# Shaping a minibinder against a PurC-like protein

The target was the purine catabolism PurC-like domain-containing protein of *Vagococcus zengguangii*.

Target sequence: MKKHTPKSVFEIISSGVKIPSLIEVELGVKLGRWLVEYLDETPESIDIYRTPLTQRVPDFALAAGVLQFEADHPNIHEAFQLAYQAGIEVAFINAVSTNDDGLNQNWAKLRVTSAAQIYRISYQLLEDYLVIVSINDQLLNLTVK

Starting binder sequence: SNYYMKKLKKKLKLLRYLDPEERQKAVEIVRENVDVITEEEKEALIEESGSLGEKFKKVFEAQ

Predicted complex (target, then binder):
Amino acid sequence: MKKHTPKSVFEIISSGVKIPSLIEVELGVKLGRWLVEYLDETPESIDIYRTPLTQRVPDFALAAGVLQFEADHPNIHEAFQLAYQAGIEVAFINAVSTNDDGLNQNWAKLRVTSAAQIYRISYQLLEDYLVIVSINDQLLNLTVK
Amino acid sequence: SNYYMKKLKKKLKLLRYLDPEERQKAVEIVRENVDVITEEEKEALIEESGSLGEKFKKVFEAQ
């Protein structure tokens, strides 16, 4: 006979809410941290083109990465507010229709504006890593692990 | 018991990742289930859930 154990408070909560996996949070944080390293400057704004593919990653995770947070930061869910206070505007744009004239369905888009430039970035989310497909229409296929 | 609470605390850290809609749902679920949450679990929930812990603390104090 197996002994019944009572439900923990975590099991009670998790039955009614969607909790992102650590892997999904880490992917968003990796993208945000990679972006700051790539620019070698602080972005002024980031537009995230939201698609079903990018819904795997919590909205705040990219902002957290831009702020140089680790995925286990205790206030990671406040990353948007903290980014705004730091002068970085992060916005989500729902992509109602995408141009399919050569784009892979797995690709997602960012538009990053810095003081110097505007970057149009396409990336692909895989199970536990991401690939920077292109920047300003130049193919890179750079793996970020 | 100490091992049980250690594992529970690790899981509770995942609540830091809830988006705003899910955070509100979590608060409502806790409010609806206060009577079956032990005092140890209340402390762990407050300590480990990041800023959501303050919302849980207010729920527990309203009793």
């Amino acid at each position: 006979m197996k002994k019944h154990t009572p439900k923990s408070v975590f099991e009670i909560i998790s039955s009614g809410v969607k909790i992102p996996s650590l892997i999904e949070v880490e992917l968003g944080v990796k993208l945000g941290r990679w972006l700051v390293e790539y620019l070698d400057e602080t972005p002024e704004s980031i537009d995230i083109y939201r698609t079903p593919l990018t819904q795997r990653v919590p909205d705040f995770a990219l902002a957290a990465g831009v702020l140089q947070f680790e995925a286990d930061h205790p206030n990671i869910h406040e990353a948007f507010q903290l980014a705004y206070q730091a002068g970085i505007e992060v916005a989500f744009i729902n992509a109602v229709s995408t141009n399919d004239d050569g784009l892979n369905q797995n690709w997602a888009k960012l538009r990053v504006t810095s003081a110097a430039q505007i970057y149009r970035i396409s990336y692909q989310l895989l199970e536990d890593y991401l690939v920077i497909v292109s920047i300003n229409d130049q193919l890179l296929n750079l793996t970020v692990k | 018991s100490n091992y049980y609470m250690k594992k529970l605390k690790k899981k509770l850290k995942l609540l830091r990742y809830l988006d705003p809609e899910e955070r509100q749902k979590a608060v409502e679920i806790v409010r609806e289930n206060v009577d079956v949450i032990t005092e140890e679990e209340k402390e762990a929930l407050i300590e480990e859930s990041g800023s959501l812990g303050e919302k849980f603390k207010k729920v527990f104090e309203a009793q």

All structures and effects described here came from computer predictions of the interface, not from measurements.

## The patch around target Val9 and Phe10

The first design combined K11L and E41N. Binder Lys11 had rested against target Phe10, while binder Glu41 had touched target Val9 and hydrogen-bonded to its backbone. The design ranked worse, so the starting binder remained the parent sequence, the best so far and the base for further mutations. No reliable binding pose emerged. The shorter asparagine may have failed to reach the backbone, though either mutation could have been responsible.

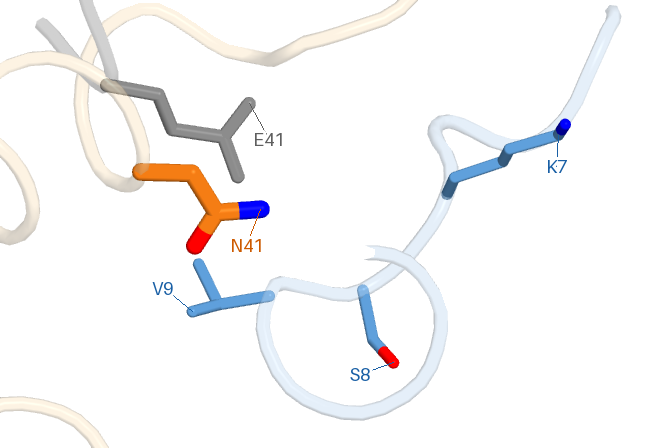
E41N near target Lys7, Ser8 and Val9, with the old side chain gray, the new one orange and target residues blue. In every panel, a dashed line is a polar contact in that particular model; some don't hold up in repeat predictions, and the text doesn't count them.

Next, K11E reversed the charge beside target Phe10, and D19N altered a binder loop residue with no lasting target contact. The pair was predicted to be neutral and was not kept. Binder Glu11 still touched Phe10, suggesting that this contact relied on the side chain's carbon stem more than its charge.

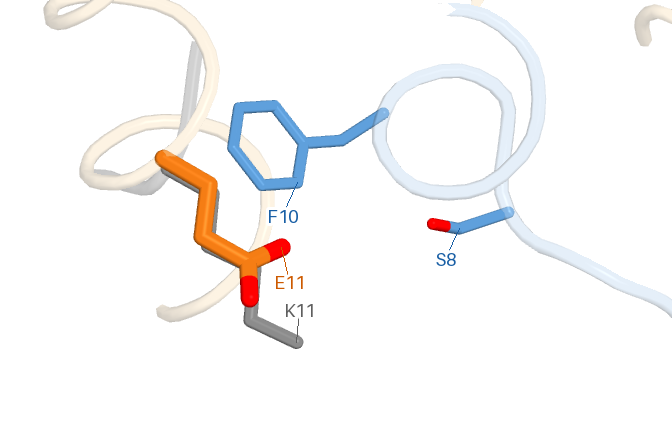
K11E beside target Ser8 and Phe10.

## The binder's first loop and its neighboring helices

R16E, L18N and A26G came together. Binder Arg16 had touched target Pro74 and hydrogen-bonded to the Asp72 backbone, binder Leu18 had lain against target Val17 and Ile19, and binder Ala26 had grazed target Ile13 and Val17. Predicted affinity was far lower, and the binder could not be placed with confidence. A polar residue facing hydrophobic ones, a reversed charge and a helix-loosening glycine were all plausible costs.

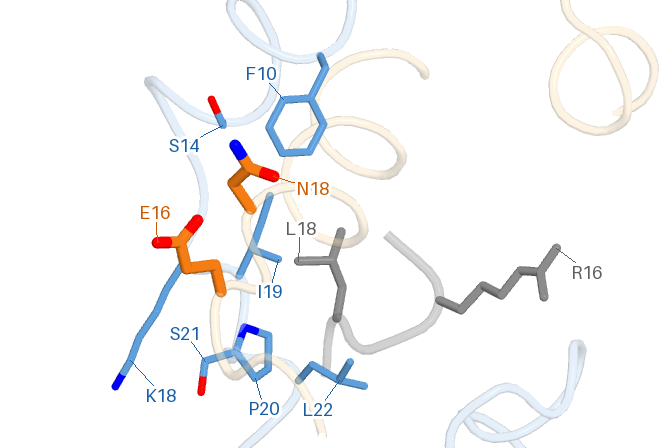
L18N and R16E overlaid on the parent's pose, with target Phe10, Ser14 and Lys18 through Leu22.

D19S and P20G changed binder loop residues without steady target contacts, while V36L changed one that brushed target Ile12. This design ranked better and became the parent sequence. Binder Ser19 now met target His77, whereas Gly20 and Leu36 added no contacts. Binder Leu14 and Lys25 reached target Leu22 and Val17, respectively, although binder Glu22 lost its hydrogen bond to the target Lys18 backbone. A more flexible, less charged loop may have let the flanking helices settle.

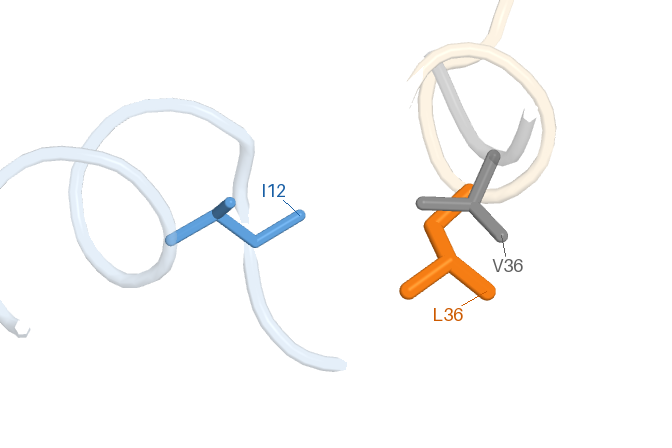
V36L beside target Ile12.

L14Y enlarged a binder residue touching target Phe10 and Leu22, and R23D replaced an arginine that touched and hydrogen-bonded to target His77. The pair was predicted to be strongly deleterious and gave no dependable pose. Tyrosine may have crowded its site, or the short aspartate may have fallen out of reach of His77.

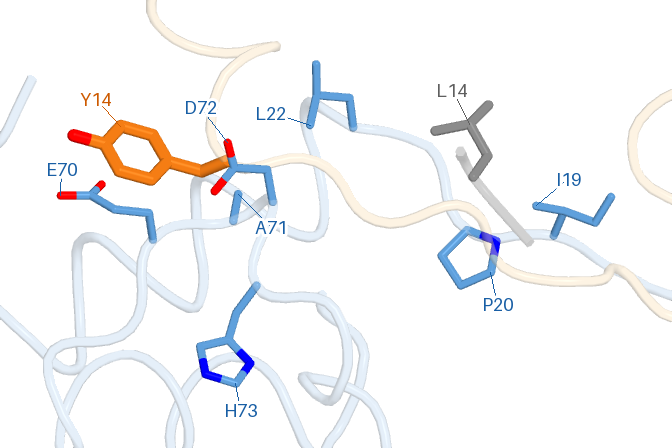
L14Y overlaid on the parent's pose, with target Ile19, Pro20, Leu22 and Glu70 through His73.

## The edges near target Ile13 and Pro74

A26V, L45G and G50N altered binder residues with only glancing contacts: Ala26 with target Ile13 and Val17, Leu45 with target Val9 and Ile13, and Gly50 with target Pro74. The design ranked far worse, and its placement was uncertain. The binder's own fold may have suffered, since valine adds bulk, glycine destabilizes helices, and loop glycines often adopt shapes that other residues resist.

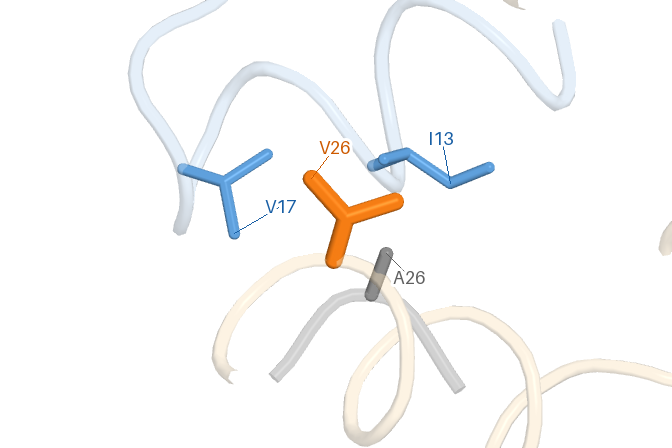
A26V overlaid on the parent's pose, with target Ile13 and Val17.

F56M and V59I lay in the binder's fourth helix, where Phe56 had skimmed target Ile13 and Val59 had no regular partner on the target. Predicted affinity was higher, and both mutations entered the parent sequence. Neither new residue held a target contact, but binder Leu45 met target Ile13, binder Glu22 regained its bond to target Lys18, and the backbones of binder Ser51 and target Pro74 formed a hydrogen bond. The benefit was probably indirect, through repacking within the binder.

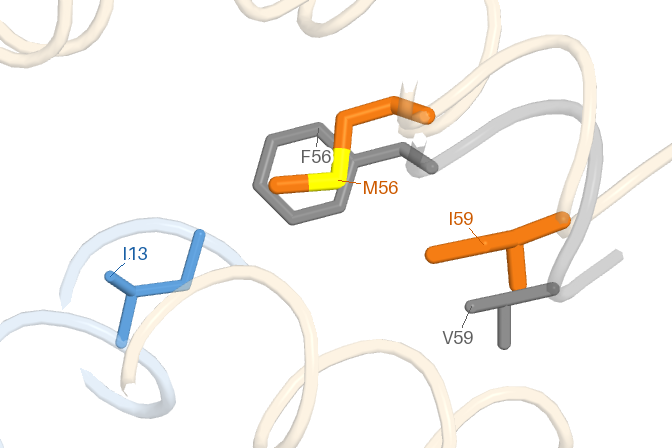
F56M and V59I with target Ile13.

Y4D was then paired with R16N. Binder Tyr4 had scarcely reached target Ser8, while binder Arg16 had touched target Asp72 and bonded to its backbone. The pair was predicted to be beneficial and was carried forward. Binder Asp4 made no steady contact, and Asn16 hydrogen-bonded to the target Pro74 backbone. A compact amide may have suited this target loop, though its effect was not isolated. The contacts gained in the preceding design disappeared, a reminder that more contacts need not mean a better rank.

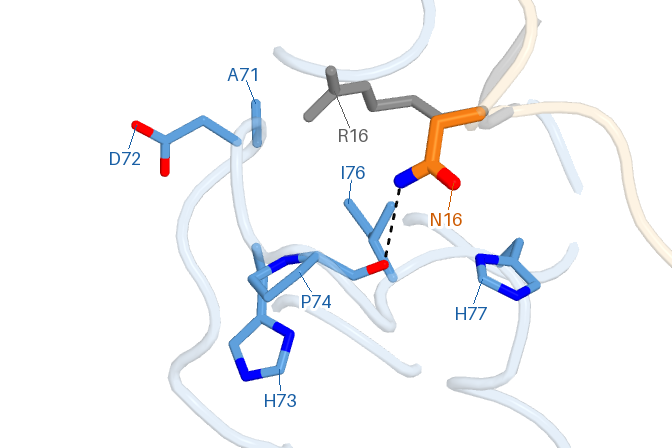
R16N with target Ala71 through Pro74, Ile76 and His77.

## The hydrophobic surface along the binder's first helix

L14V shortened a binder residue touching target Leu22. Alongside it, Y17Q replaced a tyrosine that nestled among target Pro20, Leu22, Val25, Phe60 and Ile76 and hydrogen-bonded to the Ala71 backbone. The design ranked far worse than the parent sequence. Binder Val14 shifted to target Phe10 and Ile19, while binder Gln17 retained only Val25 and Phe60 and lost the hydrogen bond. Glutamine probably could not fill this hydrophobic pocket as a ring did, and valine's poorer fit to helices may have added to the cost.

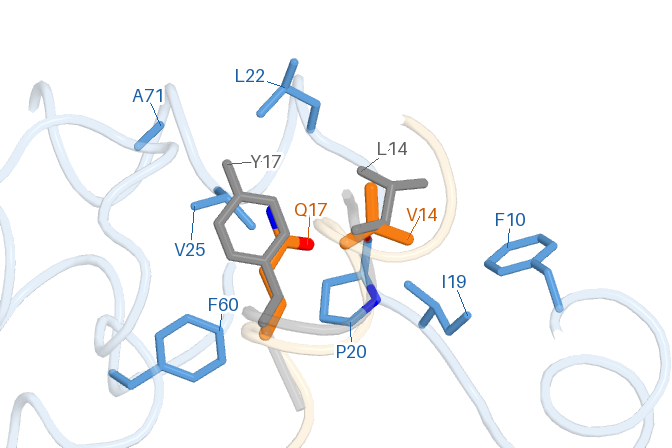
Y17Q and L14V with target Phe10, Ile19, Pro20, Leu22, Val25, Phe60 and Ala71.

Another design carried L8F, K25R and E41F. Binder Leu8 had touched target Val9 and Phe10, binder Lys25 had met target Val17 and bonded to the Gly16 backbone, and binder Glu41 had touched and bonded to target Val9. Predicted affinity was much lower. Binder Phe8 moved to target Ser8, binder Phe41 met target Lys7 and Ser8, and binder Arg25 kept only Val17. Both hydrogen bonds vanished, and binder Leu12 also lost Val9, suggesting that the bulky rings pried this end apart.

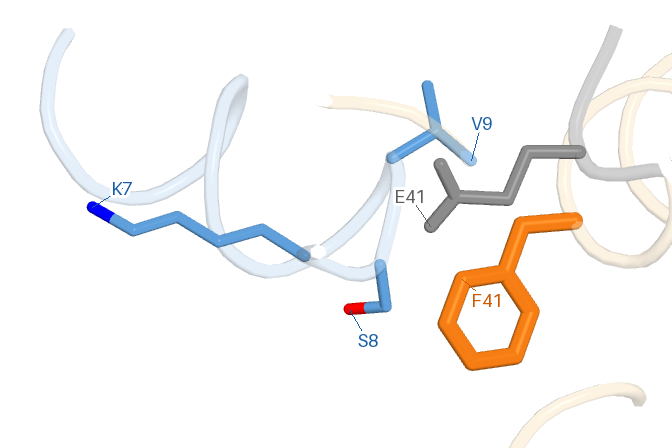
E41F with target Lys7, Ser8 and Val9.

## Around target Val17, Ile19 and His77

D4N changed a binder position without a stable target contact, and L18F changed the leucine lying on target Val17 and Ile19. Together they were predicted to be highly deleterious, with no trustworthy pose. The larger, rigid ring seemed the likelier cause, since a hydrophobic site can still be selective about shape.

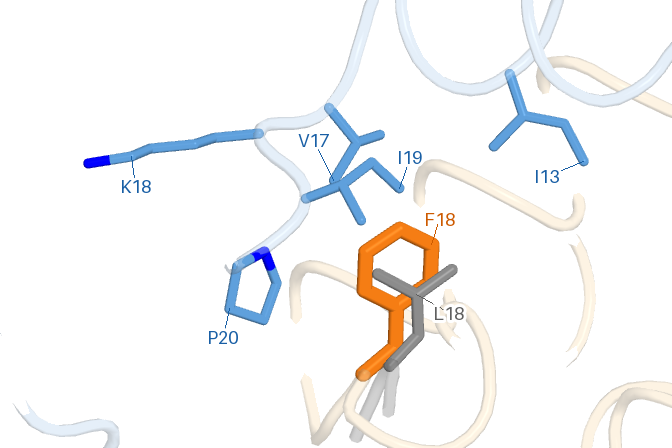
L18F with target Ile13 and Val17 through Pro20.

E22K and S51N followed. Binder Glu22 had leaned on target Val17, and binder Ser51 had lightly touched target His77. This design ranked far worse, leaving its contacts uncertain. The new lysine might have been repelled by nearby target Lys18, or the asparagine might have disturbed the start of the binder's fourth helix.

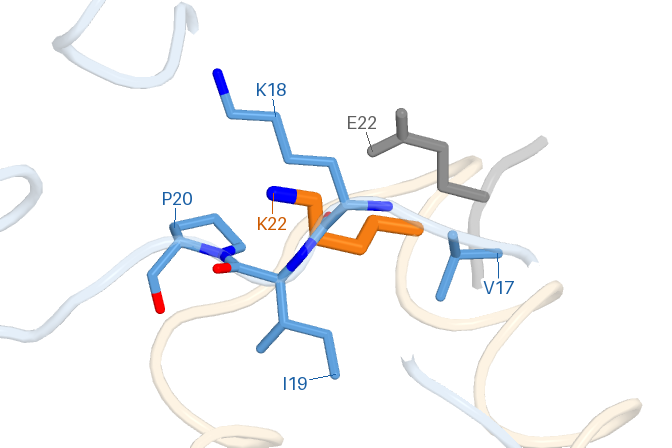
E22K overlaid on the parent's pose, with target Val17, Lys18, Ile19 and Pro20.

## From target Phe10 to the pocket at Phe60

K11E returned, now with G20P and Q24K. Binder Lys11 had touched target Phe10, while binder Gly20 and Gln24 had no persistent target contacts. The predicted affinity was far lower. Binder Glu11 kept Phe10, but binder Leu8 lost it, and binder Asn16 and Ser19 lost their links to target Pro74 and His77. Because K11E had belonged to a neutral pair earlier, loop stiffening by proline was a reasonable but unproven explanation.

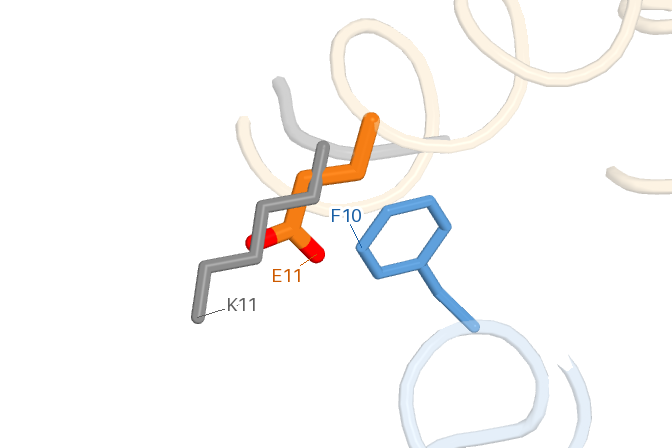
K11E beside target Phe10.

K11R, Y17F and L36R changed the binder's lysine on target Phe10, its pocket tyrosine and its leucine grazing target Ile12. The combination ranked worse. Binder Arg11 and Arg36 made the same contacts as their predecessors, and binder Asn16 gained a bond to the target His73 backbone. Binder Phe17 preserved the ring's hydrophobic contacts but, lacking a hydroxyl, lost the bond to target Ala71, which may have accounted for the decline.

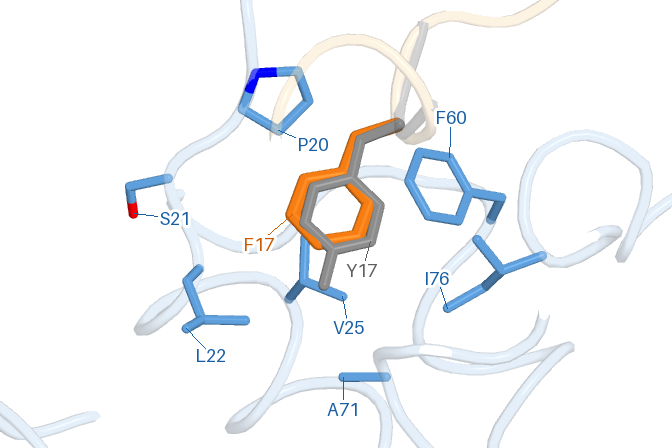
Y17F with target Pro20, Ser21, Leu22, Val25, Phe60, Ala71 and Ile76.

L36R was also combined with S19D. Binder Leu36 had only brushed target Ile12, whereas binder Ser19 had rested on target His77. The effect was predicted to be strongly deleterious, and no clear pose resulted. Restoring aspartate may have undone a favorable loop arrangement, although the starting binder had accommodated it and Arg36 could have shared the blame.

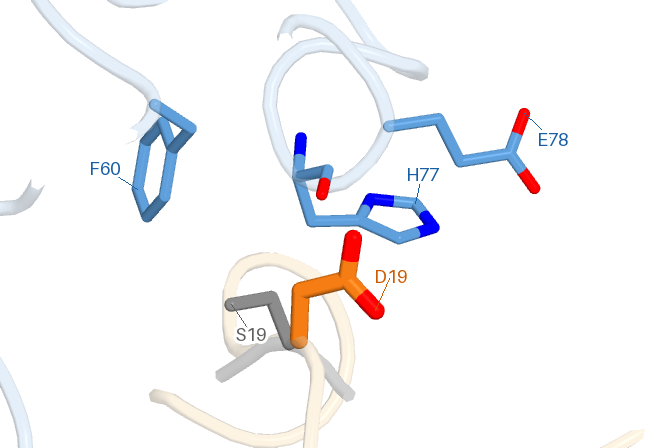
S19D overlaid on the parent's pose, with target Phe60, His77 and Glu78.

L15E, Y17F and L18M altered a cluster of binder residues. Leu15 had covered target Phe10, Ile13 and Ile19, Tyr17 had filled the pocket and bonded to target Ala71, and Leu18 had touched target Val17 and Ile19. The design ranked far worse and could not be positioned reliably. Burying a charged glutamate among hydrophobic residues was a likely penalty, perhaps compounded by the missing hydroxyl and the more flexible methionine.

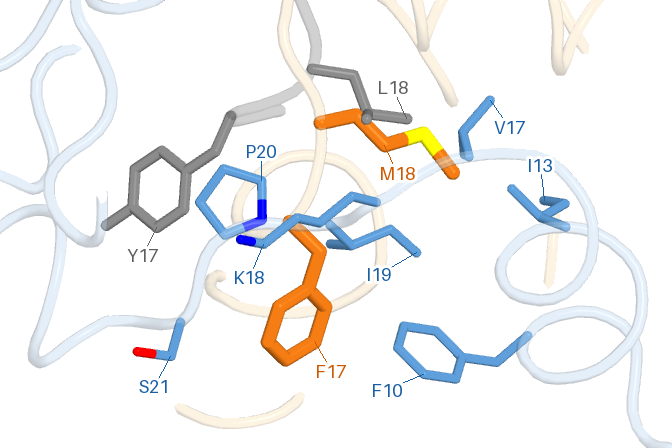
Y17F and L18M overlaid on the parent's pose, with target Phe10, Ile13 and Val17 through Ser21.

## The whole interface

The best design carried Y4D, R16N, D19S, P20G, V36L, F56M and V59I. It ranked far better than the starting binder, and its interface was predicted with confidence.

Final binder sequence: SNYDMKKLKKKLKLLNYLSGEERQKAVEIVRENVDLITEEEKEALIEESGSLGEKMKKIFEAQ

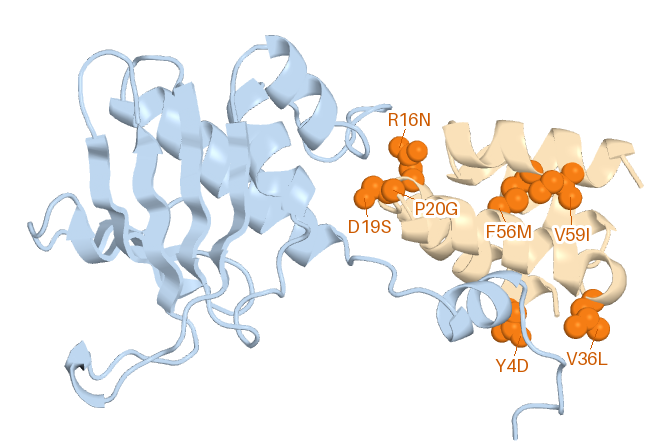
The final complex, with the target pale blue, the binder pale orange and side chains that differ from the start as orange spheres.

The predictions favored a binder whose Leu8, Leu12, Leu14, Leu15 and Leu18 covered the hydrophobic surface formed by target Val9, Phe10, Ile13, Val17, Ile19 and Leu22. At binder position 17 they favored tyrosine, with a ring for the pocket at target Phe60 and a hydroxyl for the Ala71 backbone. Around this core, the binder's polar Asn16, Lys25 and Glu41 bonded to the target backbone, and a small Ser19 followed by Gly20 suited the loop near target His77.

Designs ranked worse when they put polar residues into the hydrophobic core, swapped its leucines for aromatic rings, replaced binder Tyr17 or Glu41, reversed the charge of binder Glu22 or Arg23, or restored the loop's aspartate or proline. Because every design changed several residues at once, these preferences remained inferences from predicted combinations.